An isoleucine on one of the target's helices lay amid the site examined here, a mostly helical surface on which nonpolar side chains mingled with charged ones. The target was a bacterial DUF4145 domain-containing protein, and the binder was a nanobody.

Target sequence: MDQETVRIFPAPQDVSEDLPERARAYLDQAISSLSAPAGAVMLAASAVDSMLKAKNLTSGGLYARIDEAAKAHLITAEMAQWAHDVRLDANDQRHADDSAPLPDEAQARKCVEFALALGQFMFVLPARVQRGIKSAQGAT

Starting nanobody: QVQLVESGGGLVQAEGSLRLSCLVSGDIFIYLYMGWYRQAPGKQREFVARISVLGKTKYADSVRGRFTISKDNSKKTLYLQMGSLQPEDTAVYYCRLESSDTYWGQGTQVTVSS

Computed backbone of the complex, before any changes:
């Protein structure tokens, strides 16, 4: 009778419970700083950096480590492309370039949204899956 | 795609309480903020309260201490608990969801009589 929608992505949940502590702190600050977009982008990139470090991806620039995460199946190839598209490159890929425009609020929102999605995929979803496995194994 | 449907509005006496709900339907993967705005007749729409995806809240000074915003992610629902209502709180209340795009509900009327 009930039509259950099967979703492979979790519903919007409180992602803060499963995120690494430093990544959560950077994300809190980024979300609160959207009216200062250049700063919000830097904070989002710092959150991504801390997430990658928590998965032992510590060598190379930010985008190289994101590509390695995709090769290791921690994220999809599409998520790695998304990272490149949102331009997380404040301090990891190039110096401040006097010819490049500063990010606006819309760009900062996209960067923070990516960082939240990365945290969901790398930490929140696996933790929820693991809790589901433990519940099934513990059922009487 | 994404739709926001408010409910819980109505007529209430001064000093009364109401609880507004906003159901998020459709597929939303990630959001930054959900919140409530209101618009009284002849006035601009104004901020009431918001909650971030990580749970941080902010309130307009005019409602601080009287209103409480909350969310239930498993039910895809945003709430506004309104207490100590005054005639000045009379307005259409709108739910807002912020992601890379911004979404608004159609609004629910709250009327506070003296």
């Amino acid at each position: 009778m009930d039509q259950e929608t099967v979703r492979i992505f979790p519903a919007p949940q409180d992602v803060s419970e499963d995120l690494p502590e430093r990544a959560r702190a950077y994300l809190d600050q980024a979300i609160s700083s959207l009216s200062a977009p250049a700063g919000a982008v830097m904070l989002a990139a710092s959150a991504v950096d801390s997430m990658l470090k928590a998965k032992n991806l510590t060598s190379g620039g930010l985008y190289a480590r994101i590509d390695e995460a995709a090769k290791a199946h921690l994220i999809t190839a599409e998520m790695a492309q998304w990272a490149h598209d949102v331009r997380l490159d404040a301090n990891d890929q190039r110096h401040a370039d006097d010819s490049a425009p500063l990010p606006d609020e819309a760009q900062a929102r996209k960067c923070v949204e990516f960082a939240l999605a990365l945290g969901q995929f790398m930490f929140v979803l696996p933790a929820r899956v693991q809790r589901g496995i433990k519940s099934a194994q513990g059922a009487t | 795609q994404v739709q926001l449907v408010e409910s819980g509005g109505g007529l209430v006496q001064a000093e009364g309480s109401l609880r507004l709900s906003c159901l998020v339907s459709g597929d939303i993967f990630i959001y930054l903020y959900m919140g409530w705005y209101r618009q009284a007749p002849g006035k601009q729409r104004e901020f009431v309260a918001r909650i971030s995806v990580l749970g941080k809240t902010k309130y307009a000074d005019s409602v601080r201490g009287r209103f409480t915003i909350s969310k239930d992610n498993s039910k895809k629902t945003l709430y506004l608990q309104m207490g100590s209502l005054q005639p000045e709180d009379t307005a259409v209340y709108y739910c807002r969801l912020e992601s890379s795009d911004t979404y608004w509900g159609q609004g629910t009327q709250v009327t506070v009589s003296s």

All structures and binding outcomes described here came from computational prediction, not from measurement. Numbering runs sequentially along each chain rather than by an antibody convention.

The isoleucine was target Ile31, and at the outset the binder's Tyr33 and Leu54 both rested against it. The binder's CDR1 loop also met the target helix running from Arg109 to Ala117, where CDR3 contributed a salt bridge from binder Glu98 to target Arg109. Each step altered the best design so far.

The first step, p.Asp27Glu/p.Ser100His, was in summary a predicted setback. In CDR1, Asp27 had formed a salt bridge with target Arg7, whereas the longer glutamate found no steady partner despite its identical charge. In CDR3, histidine kept the backbone hydrogen bond to target Glu113 but lost the additional one that serine had made. Either loss could have been responsible.

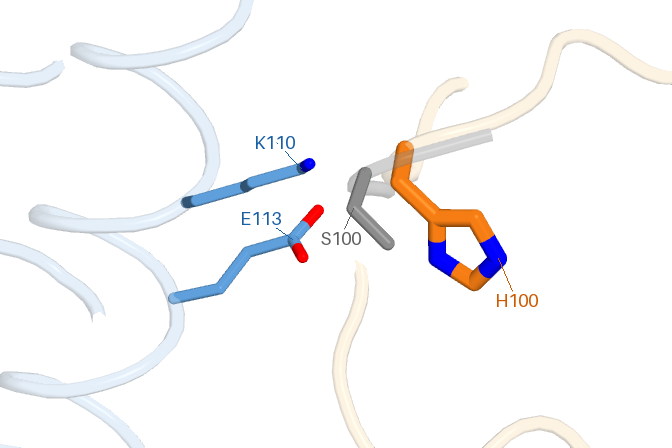
Close-up of p.Ser100His near target Lys110 and Glu113, with the old side chain in gray, the new one in orange and target residues in blue. Only one of the repeated predictions is pictured each time, with dashes for its possible hydrogen bonds; some don't hold up in repeat predictions, and the text doesn't count them.

With p.Phe29Gln/p.Ile30Leu installed, the nanobody was predicted to be a far inferior binder. Both CDR1 residues had lain on target Ala117, and Ile30 had also covered Glu113 and Leu116. The variant could not be placed reliably on the target. Replacing a ring with a polar amide, or moving the branch point of residue 30, may have spoiled this nonpolar contact.

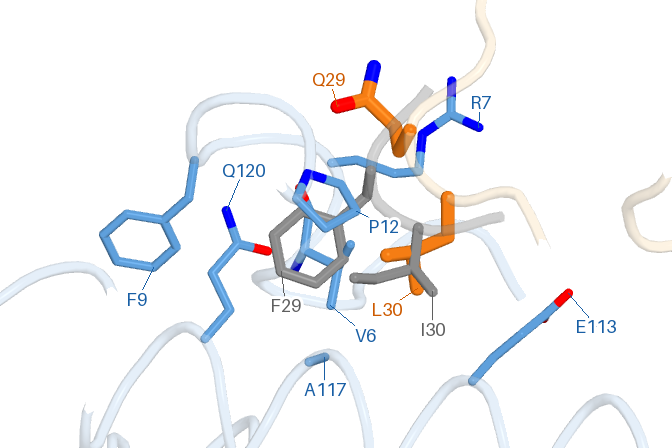
The p.Phe29Gln/p.Ile30Leu changes, with target residues including Glu113, Ala117 and Gln120.

In silico, p.Asp27Tyr/p.Ser52Arg sharply lowered affinity for the target. Tyrosine lacked the charge that had paired with target Arg7, while in CDR2 a long, charged arginine replaced a serine that had only grazed target Ile31. No dependable binding orientation emerged, so crowding at position 52 remained just one possible cause.

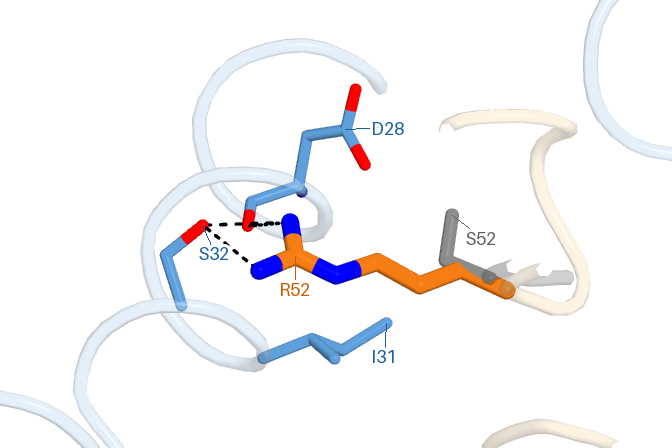
The p.Ser52Arg change beside target Asp28, Ile31 and Ser32.

Under p.Tyr33Phe/p.Leu54Phe, predicted affinity moved upward. Phe33 in CDR1 stayed against target Ile31, although removing the hydroxyl ended a hydrogen bond to that residue's backbone. In CDR2, Leu54 had touched target Val15, Ser16, Leu27, Asp28 and Ile31; phenylalanine kept these neighbors and reached Leu19, Arg24 and Leu116 as well. The broad ring seemed to fill a largely nonpolar pocket more completely. Binder Ser100 also came to rest on target Lys110. Both changes were carried forward.

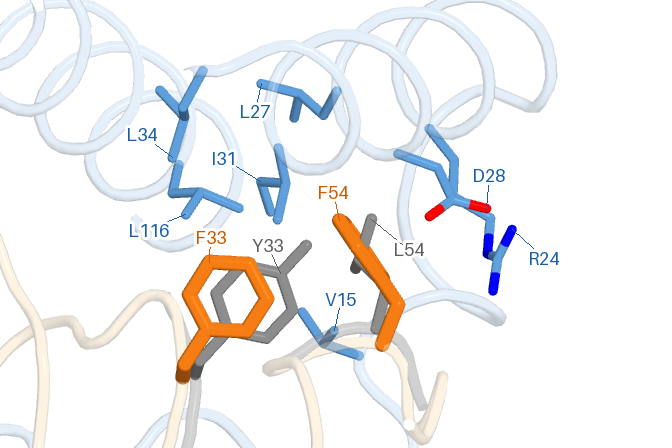
The p.Tyr33Phe/p.Leu54Phe changes among target residues including Arg24, Leu27, Ile31 and Leu116.

The pair p.Lys58Glu/p.Ser99Asn appeared to improve modelled binding, and it too was retained. Position 58 in CDR2 had no lasting contact with the target in either form. In CDR3, Ser99 had merely brushed target Arg109 and Glu113, whereas the larger asparagine settled against Glu113. Binder Leu32 gained contact with target Glu113 and Leu116, and binder Ser100 recovered a backbone hydrogen bond to Glu113. This suggested closer seating on the helix, though neither change could be credited alone.

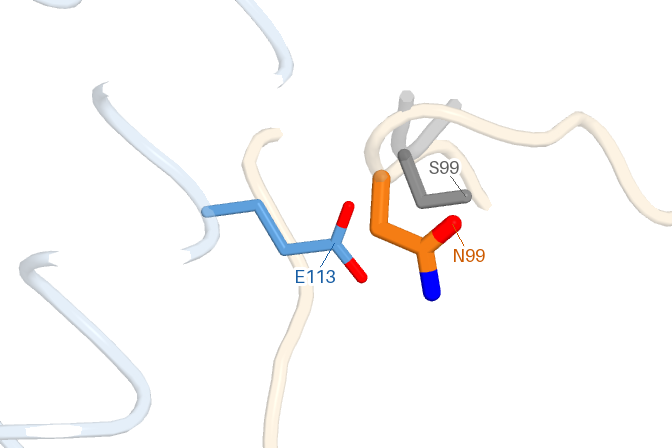
The p.Ser99Asn change next to target Glu113.

For p.Phe29His/p.Lys56Tyr, the prediction amounted to a severe setback, with no trustworthy model of the complex. Binder Phe29 had by then been only skimming target Gln120. Lys56 in CDR2, however, had lain against target Asp28 and formed a salt bridge with it, which neutral tyrosine could not reproduce. That loss was a plausible cause, though the more polar ring at position 29 may have contributed.

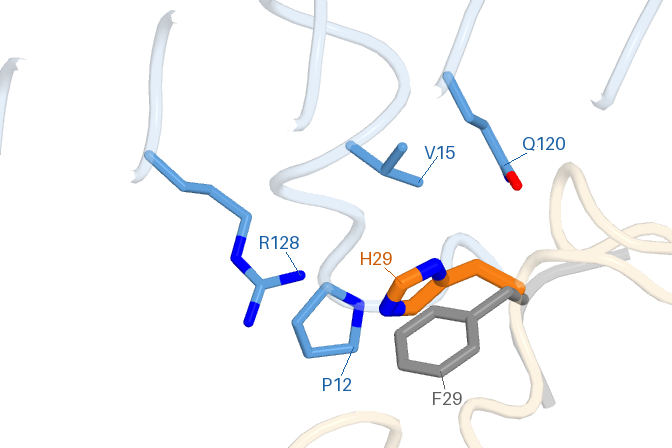
The p.Phe29His change, with target Pro12, Val15, Gln120 and Arg128.

Carrying p.Phe54Ile, the nanobody was expected to be a much poorer binder. Phenylalanine had spanned the pocket from target Ser16 and Leu19 across to Ile31 and Leu116, but isoleucine touched only Asp28. Binder Leu32 also came away from target Leu116. Hydrophobicity alone was evidently insufficient: a shorter side chain, branched close to the backbone, seemed unable to reach inside.

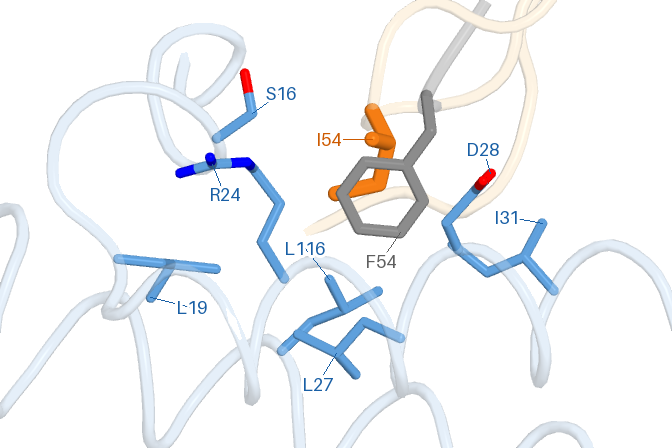
The p.Phe54Ile change among target residues including Leu19, Leu27, Asp28 and Ile31.

By computation, p.Phe54His/p.Ser100Leu greatly reduced affinity and left the binder's position uncertain. Histidine offered a smaller, polar ring to the pocket around target Leu19 and Leu27. Leucine removed the hydroxyl from a serine that had hydrogen-bonded to target Glu113 and touched Lys110. Each change looked chemically mismatched to its surroundings, and their effects could not be separated.

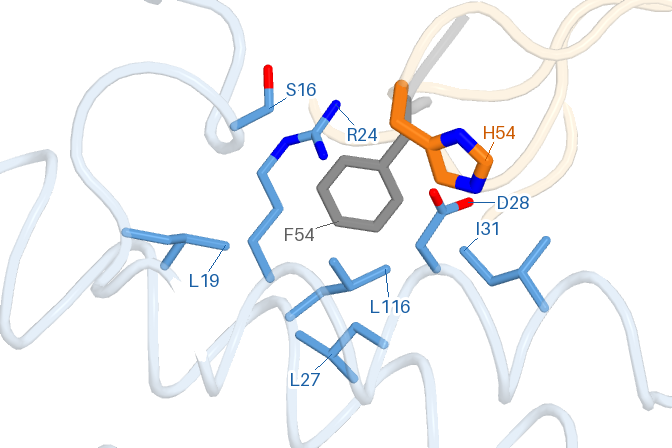
The p.Phe54His change, with the variant laid onto the earlier design's pose, near target Leu19, Leu27 and Ile31.

Under p.Ile30Tyr/p.Ser52Val, computed affinity fell steeply. Binder Ile30 had fitted against target Glu113, Leu116, Ala117 and Gln120, where a long, rigid tyrosine may have been hard to accommodate. Valine added a branch to the serine position at the edge of target Ile31. No convincing complex was obtained to show which mattered more.

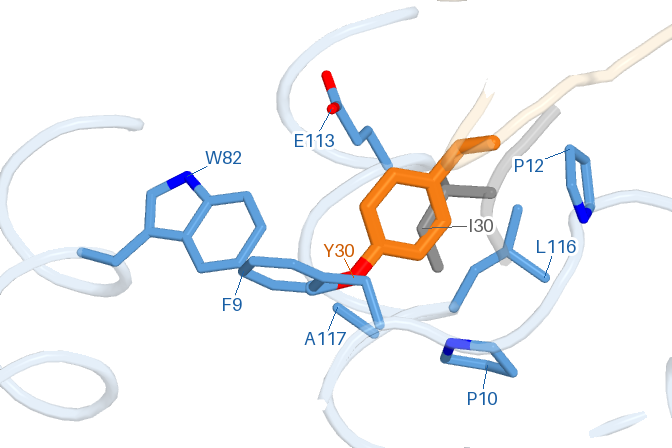
The p.Ile30Tyr change, with target residues including Glu113, Leu116 and Ala117.

On its own, p.Phe54Val appeared to impair predicted binding severely. The ring's contacts with target Leu19, Leu27, Ile31 and their neighbors gave way to a model with no settled orientation. Valine branches as early as isoleucine and is shorter still, so the result supported the inference that this pocket needed reach and bulk.

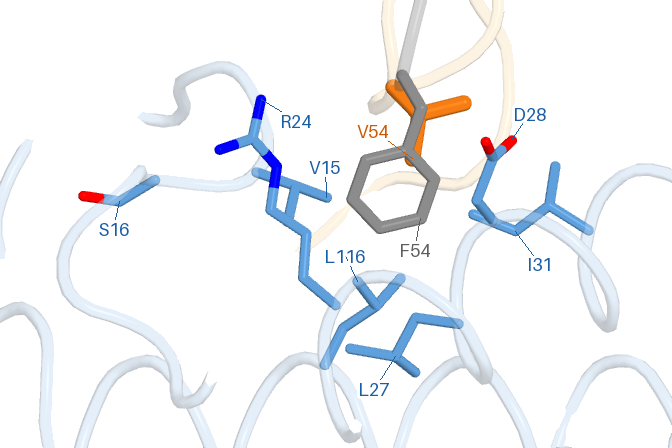
The p.Phe54Val change, with target residues including Arg24, Leu27, Ile31 and Leu116.

The computed verdict on p.Ile30Val/p.Phe54Leu was a setback. Binder Val30 kept target Glu113, Leu116 and Ala117 but fell short of Gln120. Leu54 held on to target Ser16, Leu27, Asp28 and Ile31, more than isoleucine had managed, yet surrendered Leu19, Arg24 and Leu116. Binder Leu32 and Lys56 lost some packing too. A partly emptied pocket was the likelier explanation.

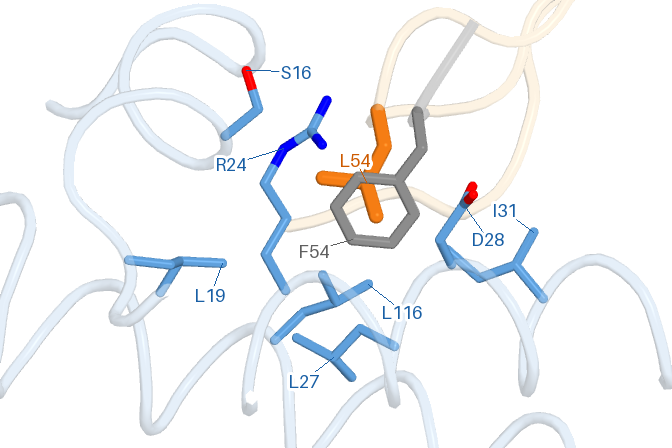
The p.Phe54Leu change, with target residues including Leu19, Arg24, Leu27 and Leu116.

With p.Val53Ile/p.Phe54Leu in place, the model indicated a markedly inferior binder. In CDR2, Ile53 kept valine's contact with target Leu116 and added Pro12. Leu54 made a backbone hydrogen bond to target Arg24 but again missed Leu19 and Leu116. Binder Lys56 lost its salt bridge to target Asp28, and binder Leu32 left Leu116. The new contacts apparently did not repay these losses.

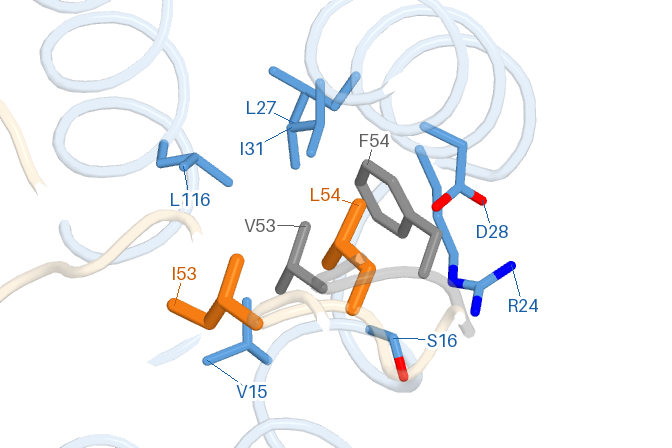
The p.Val53Ile/p.Phe54Leu changes, with target residues including Val15, Arg24, Asp28 and Leu116.

In silico, p.Tyr31Ile/p.Val53Met lowered affinity considerably. The binder's Tyr31, in CDR1, had lightly touched target Leu116, and its replacement made no stable contact. Met53 still met Leu116, as valine had, but the nanobody shifted on the target, and binder Leu32 parted from target Val112, Glu113 and Leu116. The harm seemed to lie in that displacement, which either change might have caused.

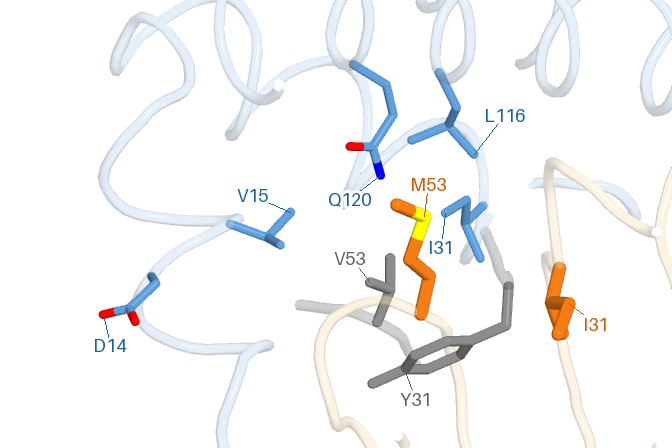
The p.Tyr31Ile/p.Val53Met changes, with target residues including Val15, Leu116 and Gln120.

Under p.Leu32Ile, modelled affinity rose, and the change joined the best design so far. Leucine at this CDR1 position had contacted target Arg109, Val112, Glu113 and Leu116. Isoleucine kept Arg109 and Val112 and traded the others for target Ile31, while binder Ile30 withdrew from Glu113 and Leu116. Moving the branch nearer the backbone may have given a better fit between Ile31 and Val112, but with several contacts lost, the gain was not fully explained.

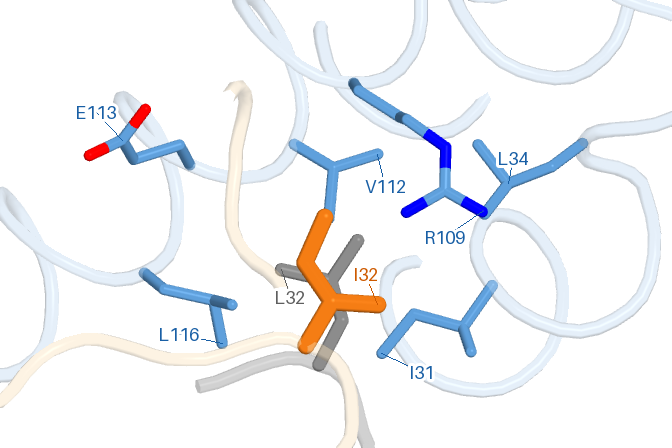
The p.Leu32Ile change, with target residues including Ile31, Arg109 and Val112.

The pair p.Ile32Tyr/p.Phe54Tyr appeared to weaken predicted binding drastically, and no reliable complex was found. At position 32, a large ring replaced the compact side chain nestled against target Ile31, Arg109 and Val112. At position 54, the added hydroxyl may have lacked room or a hydrogen-bonding partner near target Leu19 and Leu27. Neither tyrosine was tried alone.

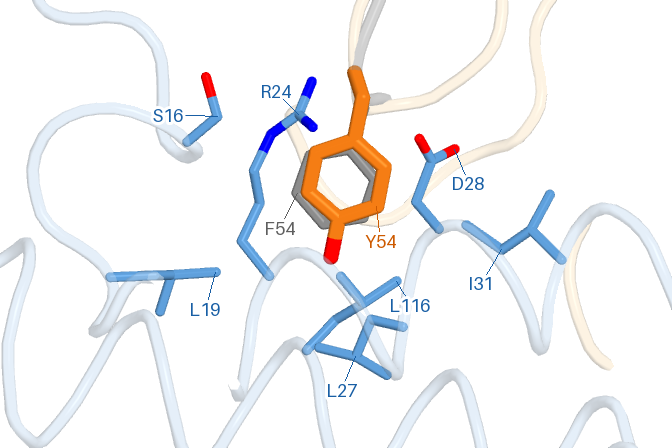
The p.Phe54Tyr change, with the variant laid onto the earlier design's pose, near target Leu19, Arg24 and Leu27.

In summary, p.Phe29Leu/p.Ile30Val was predicted to be neutral, and it was not adopted. Binder Leu29 met target Trp82, where phenylalanine had only glanced off Gln120. Val30 touched target Glu113 and Leu116 in addition to isoleucine's partner, Ala117, and binder Asn99 gained a hydrogen bond to Glu113. This stretch of CDR1 seemed to tolerate somewhat smaller nonpolar residues, though the extra contacts brought no evident benefit.

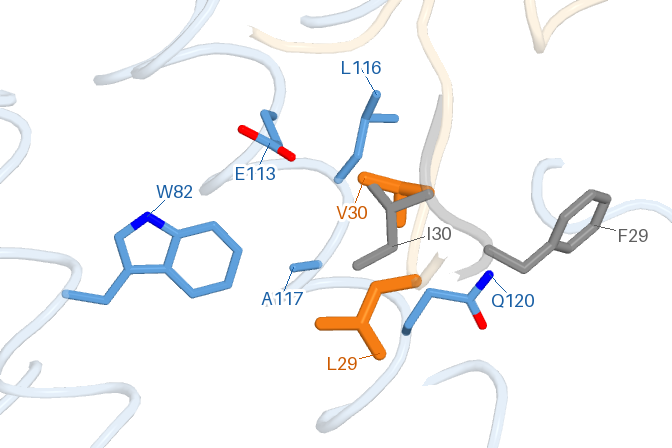
The p.Phe29Leu/p.Ile30Val changes, with target residues including Trp82, Leu116 and Ala117.

With p.Val53Trp installed, the nanobody was expected to be a roughly equivalent binder. Tryptophan preserved the contact with target Leu116 and extended to Val15 and Gln120. Binder Ile30 regained Leu116, while binder Lys56 lost its packing against target Asp28. Gains and losses may have canceled, and size alone was evidently no obstacle at position 53. Valine was kept.

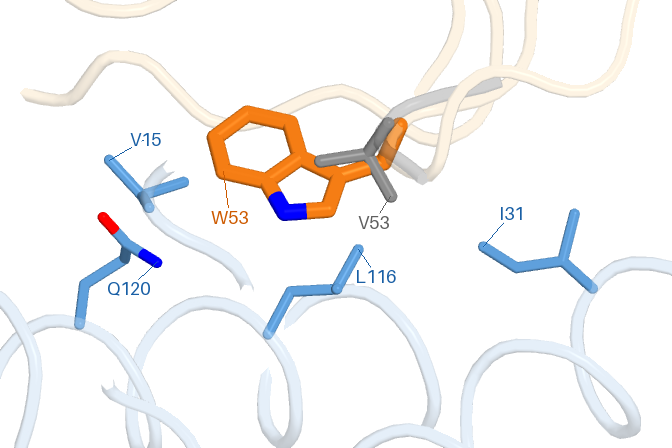
The p.Val53Trp change, with target Val15, Ile31, Leu116 and Gln120.

In silico, p.Phe33Tyr left affinity essentially unaltered, and phenylalanine stayed. Either ring rested on target Ile31, and the restored hydroxyl did not bring back the starting design's hydrogen bond. This indifference suggested that the earlier gain from p.Tyr33Phe/p.Leu54Phe had come mainly from position 54.

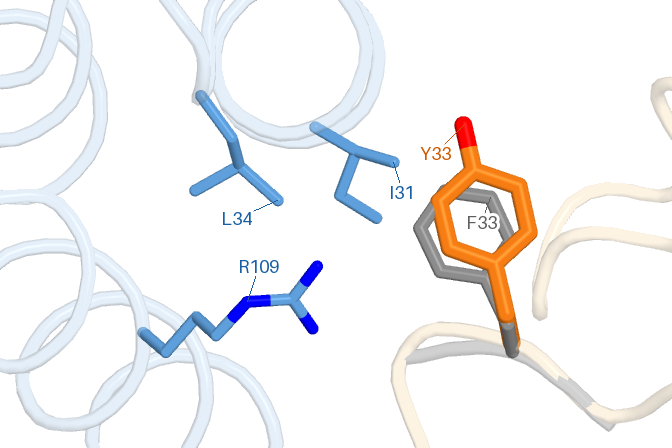
The p.Phe33Tyr change, with target Ile31, Leu34 and Arg109.

The best design overall carried p.Leu32Ile/p.Tyr33Phe/p.Leu54Phe/p.Lys58Glu/p.Ser99Asn. It was predicted to bind far better than the starting nanobody, and its interface was modelled with confidence.

Final nanobody: QVQLVESGGGLVQAEGSLRLSCLVSGDIFIYIFMGWYRQAPGKQREFVARISVFGKTEYADSVRGRFTISKDNSKKTLYLQMGSLQPEDTAVYYCRLENSDTYWGQGTQVTVSS

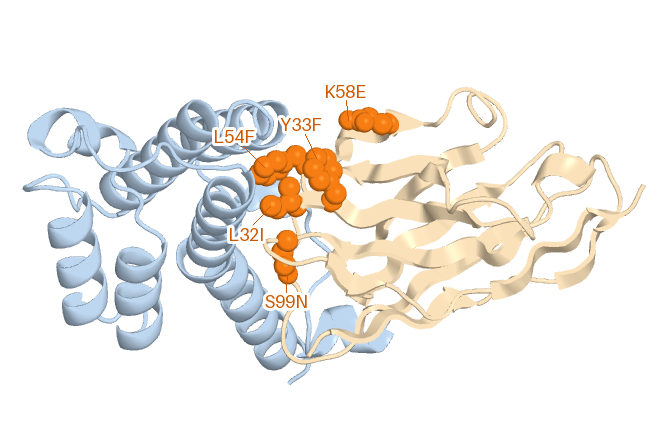
The whole final complex, with the target in pale blue, the binder in pale orange and the side chains that differ from the start as orange spheres.

What the predictions favored most clearly was phenylalanine at binder position 54, filling the pocket lined by target Leu19, Arg24, Leu27, Ile31 and Leu116. Around target Ile31 they favored isoleucine at binder position 32 and accepted either phenylalanine or tyrosine at 33. Modest nonpolar residues served at position 30, against target Ala117, while valine and tryptophan did about equally well at 53, against target Leu116. The preferred design also held polar partners for the target's charges: binder Lys56 for Asp28, Glu98 for Arg109, and Asn99 and Ser100 for Glu113.

The predictions argued most directly against isoleucine or valine at binder position 54. With less certainty, because the changes came in pairs, they also disfavored leucine, histidine or tyrosine there, tyrosine at 30 or 32, polar residues at 29, enlargement of Ser52, and replacement of Asp27, Lys56 or Ser100.